Engineer: The target is a bacterial glyoxalase, possibly just one domain. The site is a helix with nearby loops and a strand.

Target sequence: MNTLLGIDHVAITVADLEATWAFYDRLFGTRILRNYAPGGTPAVRVFILGGGTARLSVHQAGNGVDLVAHRPTPGSADICFRWGGTIAAAVAHLAHHGVVVVDGPSPRETADGLPAQSVYFHDPDRNLIELMAAD

Starting 80-residue minibinder: SKRNFSPEQLKLAKRWAEAFLVVVKSGNKKQVEDFEKIIAEKFNQNDPEFIEEMRSIVEEFYKTGDKEKFKENMLELIQQ

Here is the predicted structure of the unmutated complex.
């Protein structure tokens, strides 16, 4: 079928690429797919988060890449990730890693209309990150 | 009586008390019960009295809305 299948990945621009990667790696684990660092200066890192297929393409602010969003601004992202456990387990996971919940748990609906619960936190640039549990 | 928690242990206990308050504020009974089990397992409290005391703290919060008293009571319970 000639149609859109879903989001393959999201690109974000961050103030400090290493700090951002380390944050997500500590919190969820990552598998690095690409590490572009011309002259030893980190420019882009692409990785999969956690046990699924959630993929981020993370750009260092000021990296000189031309094919980017009009205003690639650290802190402008708002991303929802699907959480595989209960929402209570998500809150506990964030507490274990010292990450503060800024909102939720709140009732939500998955993309395909099923009941869900979400919690929200900030990453190092204060991007808004949502964990949505549908169990 | 309180145990001698290190500064690191106190910091951890505070984080977990605040996380529990986040869940308790949802008002969802199942979420609260799920978290009670997680917190009991985290702090190695196999005593049924520990869970009952948590429930008393939660019930008091629903009556008063006193977030600071909730956190104080949870911190004291975790340190016992």
């Amino acid at each position: 079928m000639n149609t859109l299948l879903g989001i393959d990945h999201v690109a974000i621009t961050v103030a400090d690429l290493e700090a951002t990667w380390a944050f997500y790696d500590r919190l969820f684990g990552t598998r690095i797919l690409r590490n572009y660092a011309p002259g030893g200066t980190p420019a882009v890192r692409v990785f999969i988060l956690g046990g699924g297929t959630a993929r981020l393409s993370v750009h260092q602010a000021g990296n000189g890449v031309d094919l980017v969003a009009h205003r690639p601004t650290p802190g402008s992202a708002d991303i929802c990730f699907r959480w595989g456990g209960t929402i209570a387990a998500a809150v506990a996971h964030l507490a274990h890693h010292g990450v503060v919940v800024v909102d939720g748990p709140s009732p939500r609906e998955t993309a395909d209309g099923l009941p869900a619960q979400s919690v929200y936190f900030h990453d190092p640039d204060r991007n808004l990150i949502e964990l949505m549990a549908a169990d | 009586s309180k145990r001698n928690f290190s500064p690191e242990q106190l910091k951890l206990a505070k984080r977990w008390a605040e996380a529990f308050l986040v869940v308790v504020k949802s008002g969802n009974k199942k979420q609260v019960e799920d978290f009670e089990k997680i917190i009991a397992e985290k702090f190695n409290q196999n005593d049924p009295e520990f869970i009952e005391e948590m429930r008393s703290i939660v019930e008091e919060f629903y009556k008063t809305g006193d977030k600071e008293k909730f956190k104080e009571n949870m911190l004291e319970l975790i340190q016992q």

Analyst: Every structure here is modeled, so every binding effect is a prediction, not a measurement. The binder's first two helices face the target helix spanning Ile87 to His97, plus Thr86, Gly98, Val101, Gly104 and Pro105 in loops and Gln117 on a strand. Any residue I name below position 81 is the binder's.

Engineer: Should p.Phe35His be avoided?

Analyst: Yes, predicted binding drops sharply. Phe35, on the second helix, rests against target Ala88, Val91 and Ala92. With histidine, no reliable pose emerges; a smaller, polar ring probably suits that hydrophobic patch poorly.

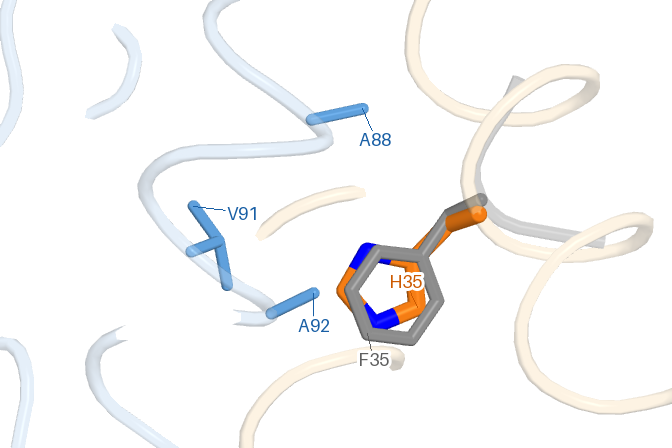
The p.Phe35His variant overlaid on the earlier pose, with the old side chain gray, the new orange, and target Ala88, Val91 and Ala92 blue. Throughout, dashed lines are the polar contacts of just the one model drawn; some don't hold up in repeat predictions, and the text doesn't count them.

Engineer: Should I expect p.Ala19Gln/p.Gln31Met to leave binding intact, or change it?

Analyst: Expect a large change for the worse. First-helix Ala19 grazes target Val91 and Ala95, while second-helix Gln31 lies against Ile87 and Pro105 and hydrogen-bonds to Gln117. The variant has no dependable placement. Crowding at 19 could be responsible, but neither substitution is isolated.

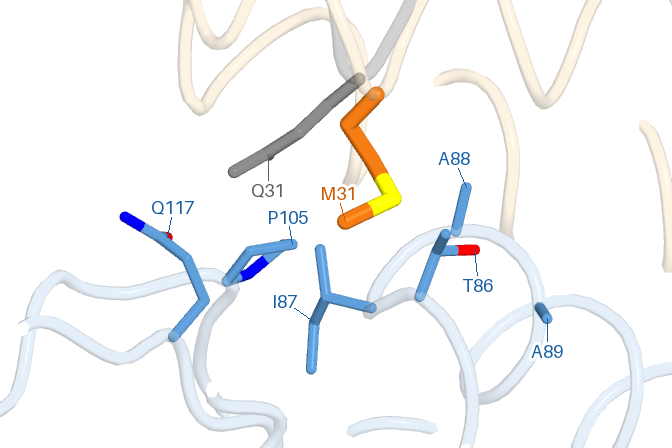
The p.Gln31Met substitution overlaid on the earlier pose, near target Ile87, Pro105 and Gln117.

Engineer: Is p.Val22Met/p.Val23Tyr predicted to bind more strongly?

Analyst: No, it is predicted to bind more weakly. These first-helix valines cover target Val101 and Val91, respectively. The variant sits differently, with Met22 brushing Gln117 and Asp135, and Tyr23 against Pro107 and Gln117. The added bulk may displace the helix.

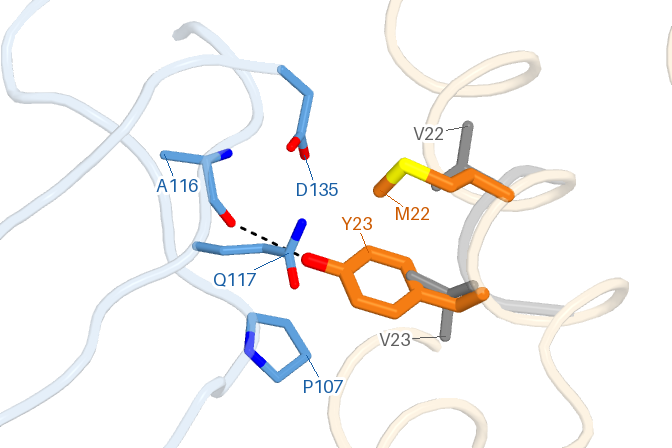
The p.Val22Met/p.Val23Tyr pose with the old binder overlaid, near target Pro107, Gln117 and Asp135.

Engineer: Give me a call on p.Arg15Ser/p.Asp34Ile: keep, cut, or indifferent?

Analyst: Indifferent; modeled binding is flat, so the starting design remains the current lead. First-helix position 15 trades packing against target Gly98 for a hydrogen bond to Ala95's backbone. Second-helix Ile34 settles onto Thr86 and Ala88, which aspartate only skims, while Gln31's bond moves from Gln117 to Ala88's backbone. Gains and losses may cancel.

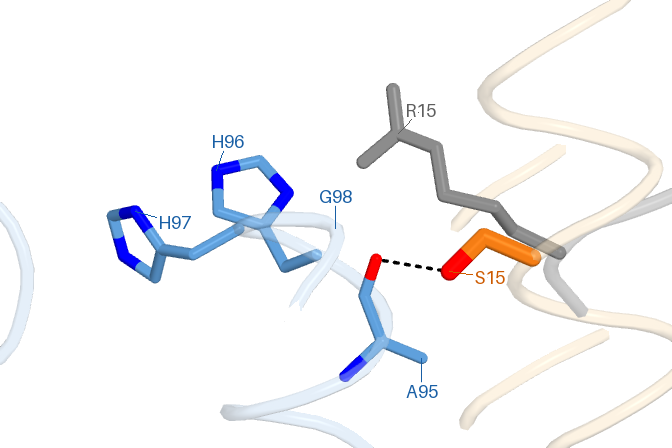
The p.Arg15Ser substitution beside target Ala95, His96 and Gly98.

Engineer: Should p.Glu36Phe/p.Asn44Gly be avoided?

Analyst: Yes, computed binding falls steeply. Neither second-helix Glu36 nor loop residue Asn44 steadily touches the target, so contacts don't explain why the variant lacks a credible pose.

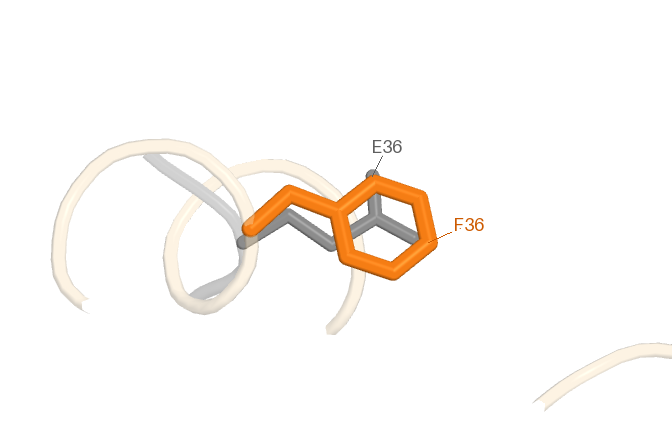
The p.Glu36Phe substitution overlaid on the earlier pose, with no target residue close enough to draw.

Engineer: Should I expect p.Val23Ile/p.Lys42Glu to preserve binding, or change it?

Analyst: Change it for the better, by prediction, and both substitutions enter the current lead. Ile23 keeps target Val91 and also reaches Ala88, plausibly filling hydrophobic space with its extra carbon. Second-helix position 42 only grazes His96, before and after. Neither change can take sole credit.

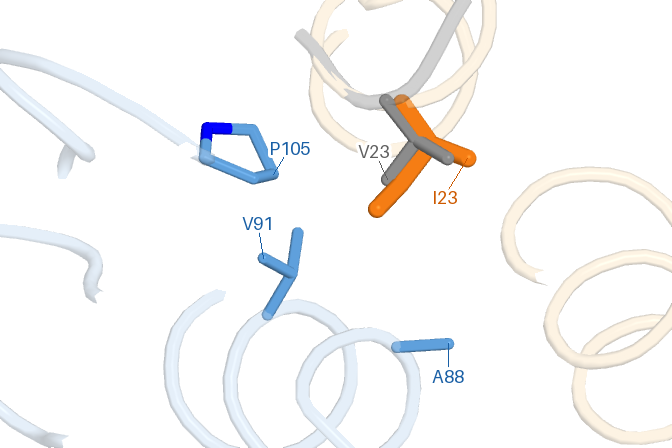
The p.Val23Ile substitution beside target Ala88, Val91 and Pro105.

Engineer: Is p.Leu12Ala/p.Phe35Val predicted to bind more strongly than that lead?

Analyst: No, the prediction is far weaker. First-helix Leu12 leans on target His96, and Phe35 covers Ala88, Val91 and Ala92. Shrinking both likely removes too much packing, and no convincing pose remains.

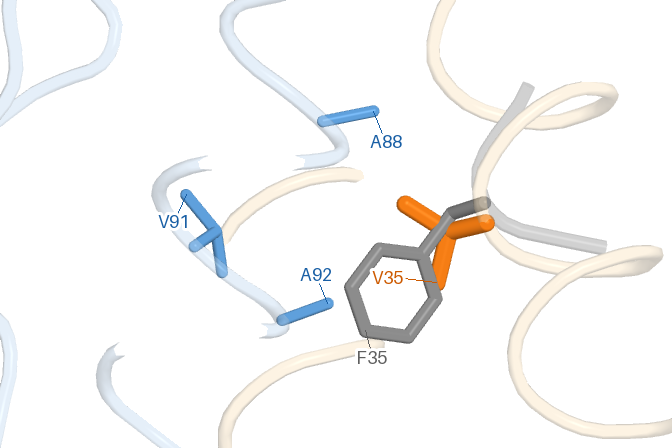
The p.Phe35Val substitution beside target Ala88, Val91 and Ala92.

Engineer: Your call on p.Ile23Phe/p.Phe35Leu: keep, cut, or indifferent?

Analyst: Cut; predicted binding worsens greatly. Ile23 and Phe35 share target Ala88 and Val91, and the variant cannot be placed reliably. Both replacements are hydrophobic, suggesting that shape matters here too.

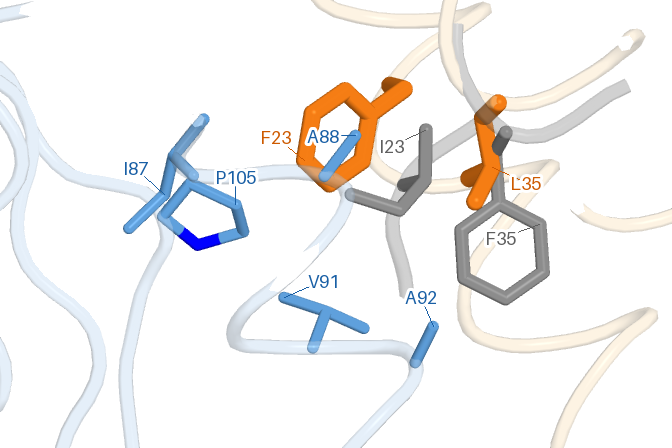
The p.Ile23Phe/p.Phe35Leu pair near target Ala88, Val91, Ala92 and Pro105.

Engineer: Should p.Val22His/p.Gln31Met be avoided?

Analyst: Not necessarily; it's modeled as neutral, and isn't carried forward. Val22 only skims the target in the current lead, whereas His22 rests on Val101 and hydrogen-bonds to the Val101 and Gly104 backbones. Met31 keeps Ile87 and Pro105 but replaces the Gln117 bond with packing. The new bonds may offset that loss.

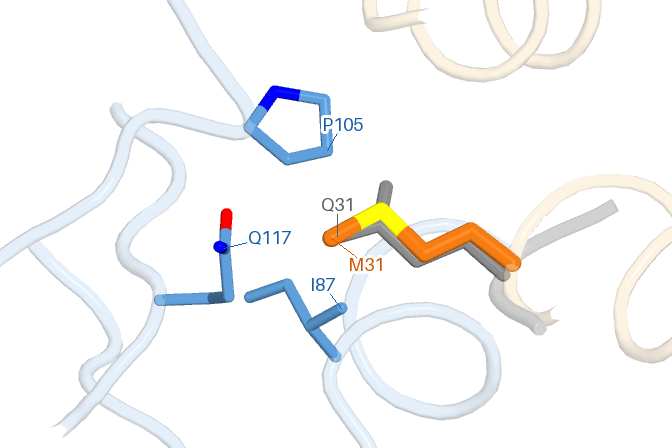
The p.Gln31Met substitution beside target Ile87, Pro105 and Gln117.

Engineer: Should I expect p.Glu42Gln to leave binding intact, or change it?

Analyst: Expect it to stay intact; Glu42 remains. Either side chain merely brushes target His96, so negative charge here seems unnecessary.

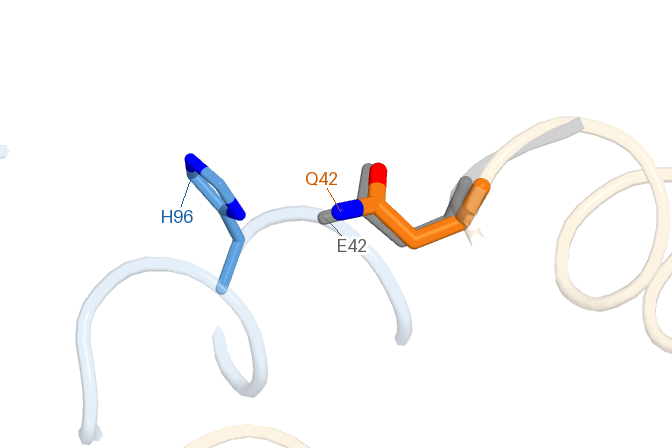
The p.Glu42Gln substitution beside target His96.

Engineer: Is p.Gln31Met/p.Asp34Lys predicted to bind more strongly?

Analyst: No, it is predicted to bind much more weakly, with no trustworthy pose. Methionine cannot reproduce Gln31's bond to target Gln117, and lysine reverses the charge beside Thr86 and Ala88. Since Met31 is tolerated alongside His22, either Lys34 or the absence of that histidine could matter.

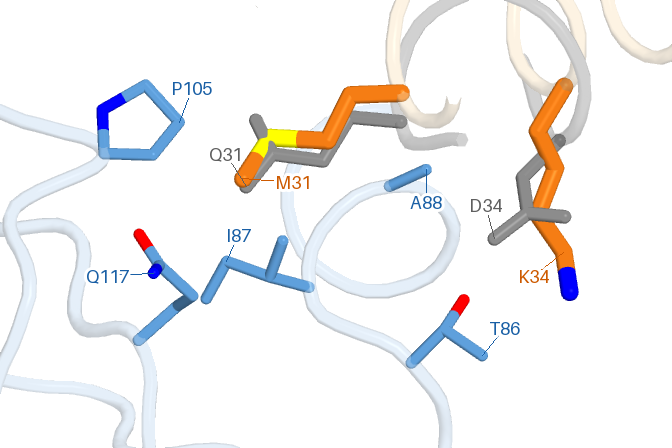
The p.Gln31Met/p.Asp34Lys pair near target Thr86, Ala88 and Gln117.

Engineer: Keep, cut, or indifferent on p.Trp16Gln/p.Phe35Trp?

Analyst: Cut; computed binding is far worse. First-helix position 16 exchanges packing against target Ala92 for a bond to its backbone. Trp35 retains Ala88 but loses Val91 and Ala92. Its larger ring may fit badly, though losing Trp16 could also contribute.

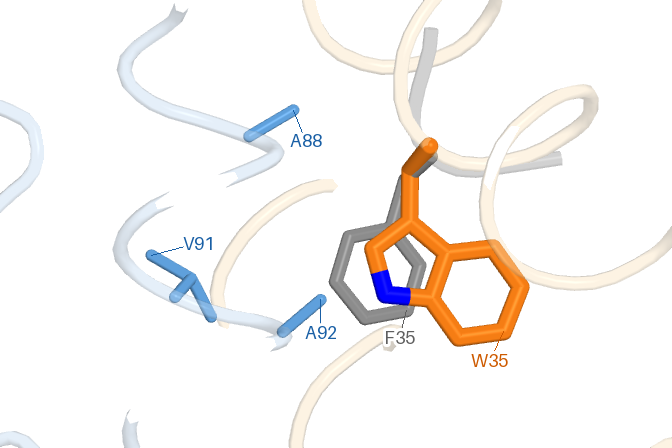
The p.Phe35Trp substitution beside target Ala88, Val91 and Ala92.

Engineer: Should p.Ala19Gly/p.Asp34Asn be avoided?

Analyst: Yes, predicted binding drops. Gly19 loses a light touch on target Ala95, while Asn34 skims Thr86 and Ala88 as aspartate does. Elsewhere, Gln31 loses Pro105 and its Gln117 bond. Glycine may loosen the first helix, but this trial doesn't separate the changes.

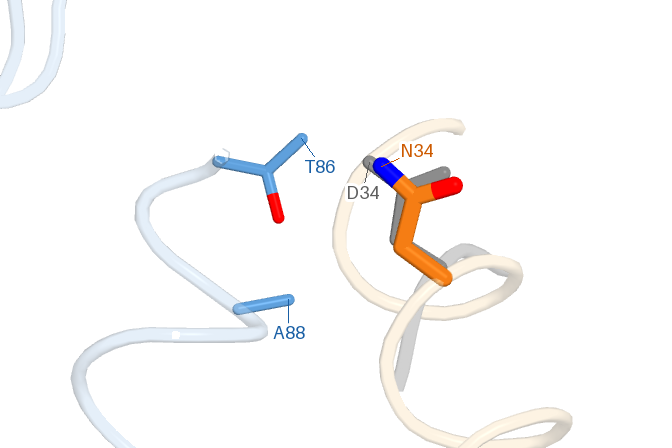
The p.Asp34Asn substitution beside target Thr86 and Ala88.

Engineer: Should I expect p.Gln31Tyr to preserve binding, or change it?

Analyst: Expect a change for the worse. Tyrosine keeps target Ile87 and a hydrogen bond to Gln117, but loses Pro105. That bond alone seems insufficient; the rigid ring may fit less well than flexible glutamine.

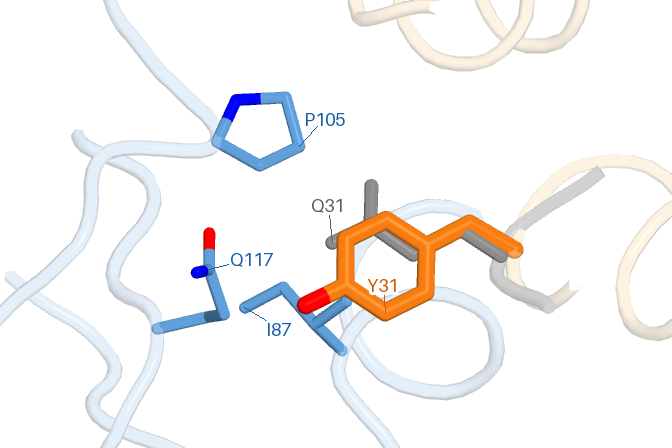
The p.Gln31Tyr substitution beside target Ile87, Pro105 and Gln117.

Engineer: Is p.Leu12Phe/p.Phe35Glu predicted to bind more strongly?

Analyst: No, modeled binding is far weaker, and the pose is uncertain. Glutamate would bury a charge where Phe35 meets target Ala88, Val91 and Ala92, which is probably costly. Enlarging Leu12 beside His96 may also contribute.

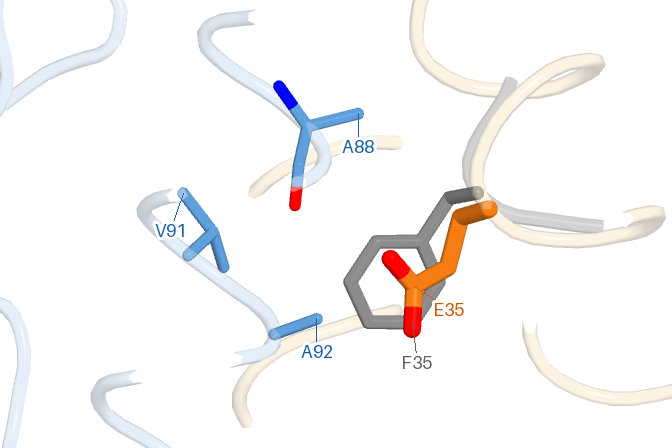
The p.Phe35Glu substitution overlaid on the earlier pose, near target Ala88, Val91 and Ala92.

Engineer: Give me a call on p.Trp16Tyr: keep, cut, or indifferent?

Analyst: Keep; predicted binding improves greatly, making this the current lead. Trp16 rests on target Ala92, whereas Tyr16 lies against His96 and hydrogen-bonds to it. Binder Arg15 also gains packing against Ala95 and a bond to His96's backbone. A ring bearing a hydroxyl plausibly complements histidine, which is both aromatic and polar.

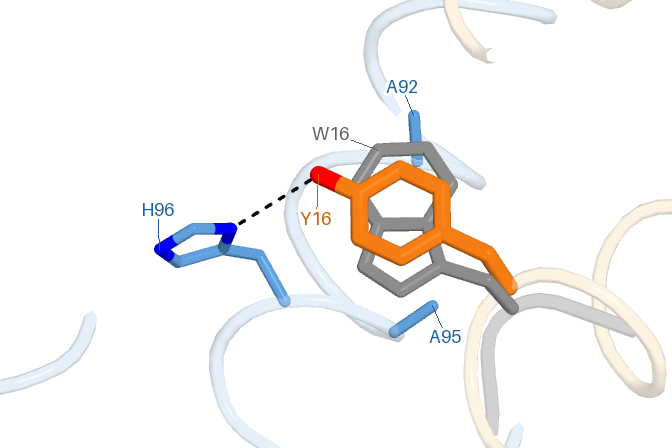
The p.Trp16Tyr substitution beside target Ala92, Ala95 and His96.

Engineer: Which design is best overall?

Analyst: The one carrying p.Trp16Tyr/p.Val23Ile/p.Lys42Glu. It is predicted to bind far better than the start, with a confidently modeled interface.

Final sequence: SKRNFSPEQLKLAKRYAEAFLVIVKSGNKKQVEDFEKIIAEEFNQNDPEFIEEMRSIVEEFYKTGDKEKFKENMLELIQQ

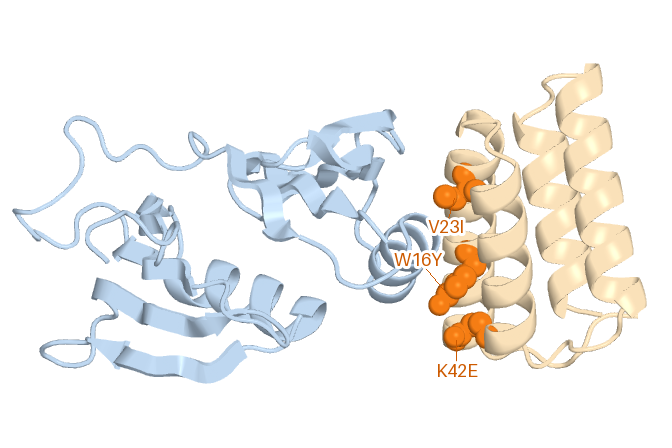
The final complex, with the target pale blue, the binder pale orange, and side chains differing from the start as orange spheres.

Engineer: What does this target want from a binder?

Analyst: The predictions favor well-fitted hydrophobic side chains over target Ala88, Ala89, Val91 and Ala92, supplied by binder Phe35, Ile23 and Ile38. Ile38 is never varied, and Ile23's gain comes paired with Glu42. At target His96, they favor a hydrogen-bonding aromatic, Tyr16, flanked by Leu12 and Arg15. At position 31, they favor glutamine, which reaches Ile87 and Pro105 while bonding to Gln117.

They argue against replacing Phe35: every variant doing so fares far worse, though only histidine is tried alone. Tyrosine at 31 is also disfavored, as are, on paired evidence, aromatics at 23 and replacements for Ala19. Even positions outside the interface call for care, as p.Glu36Phe/p.Asn44Gly suggests.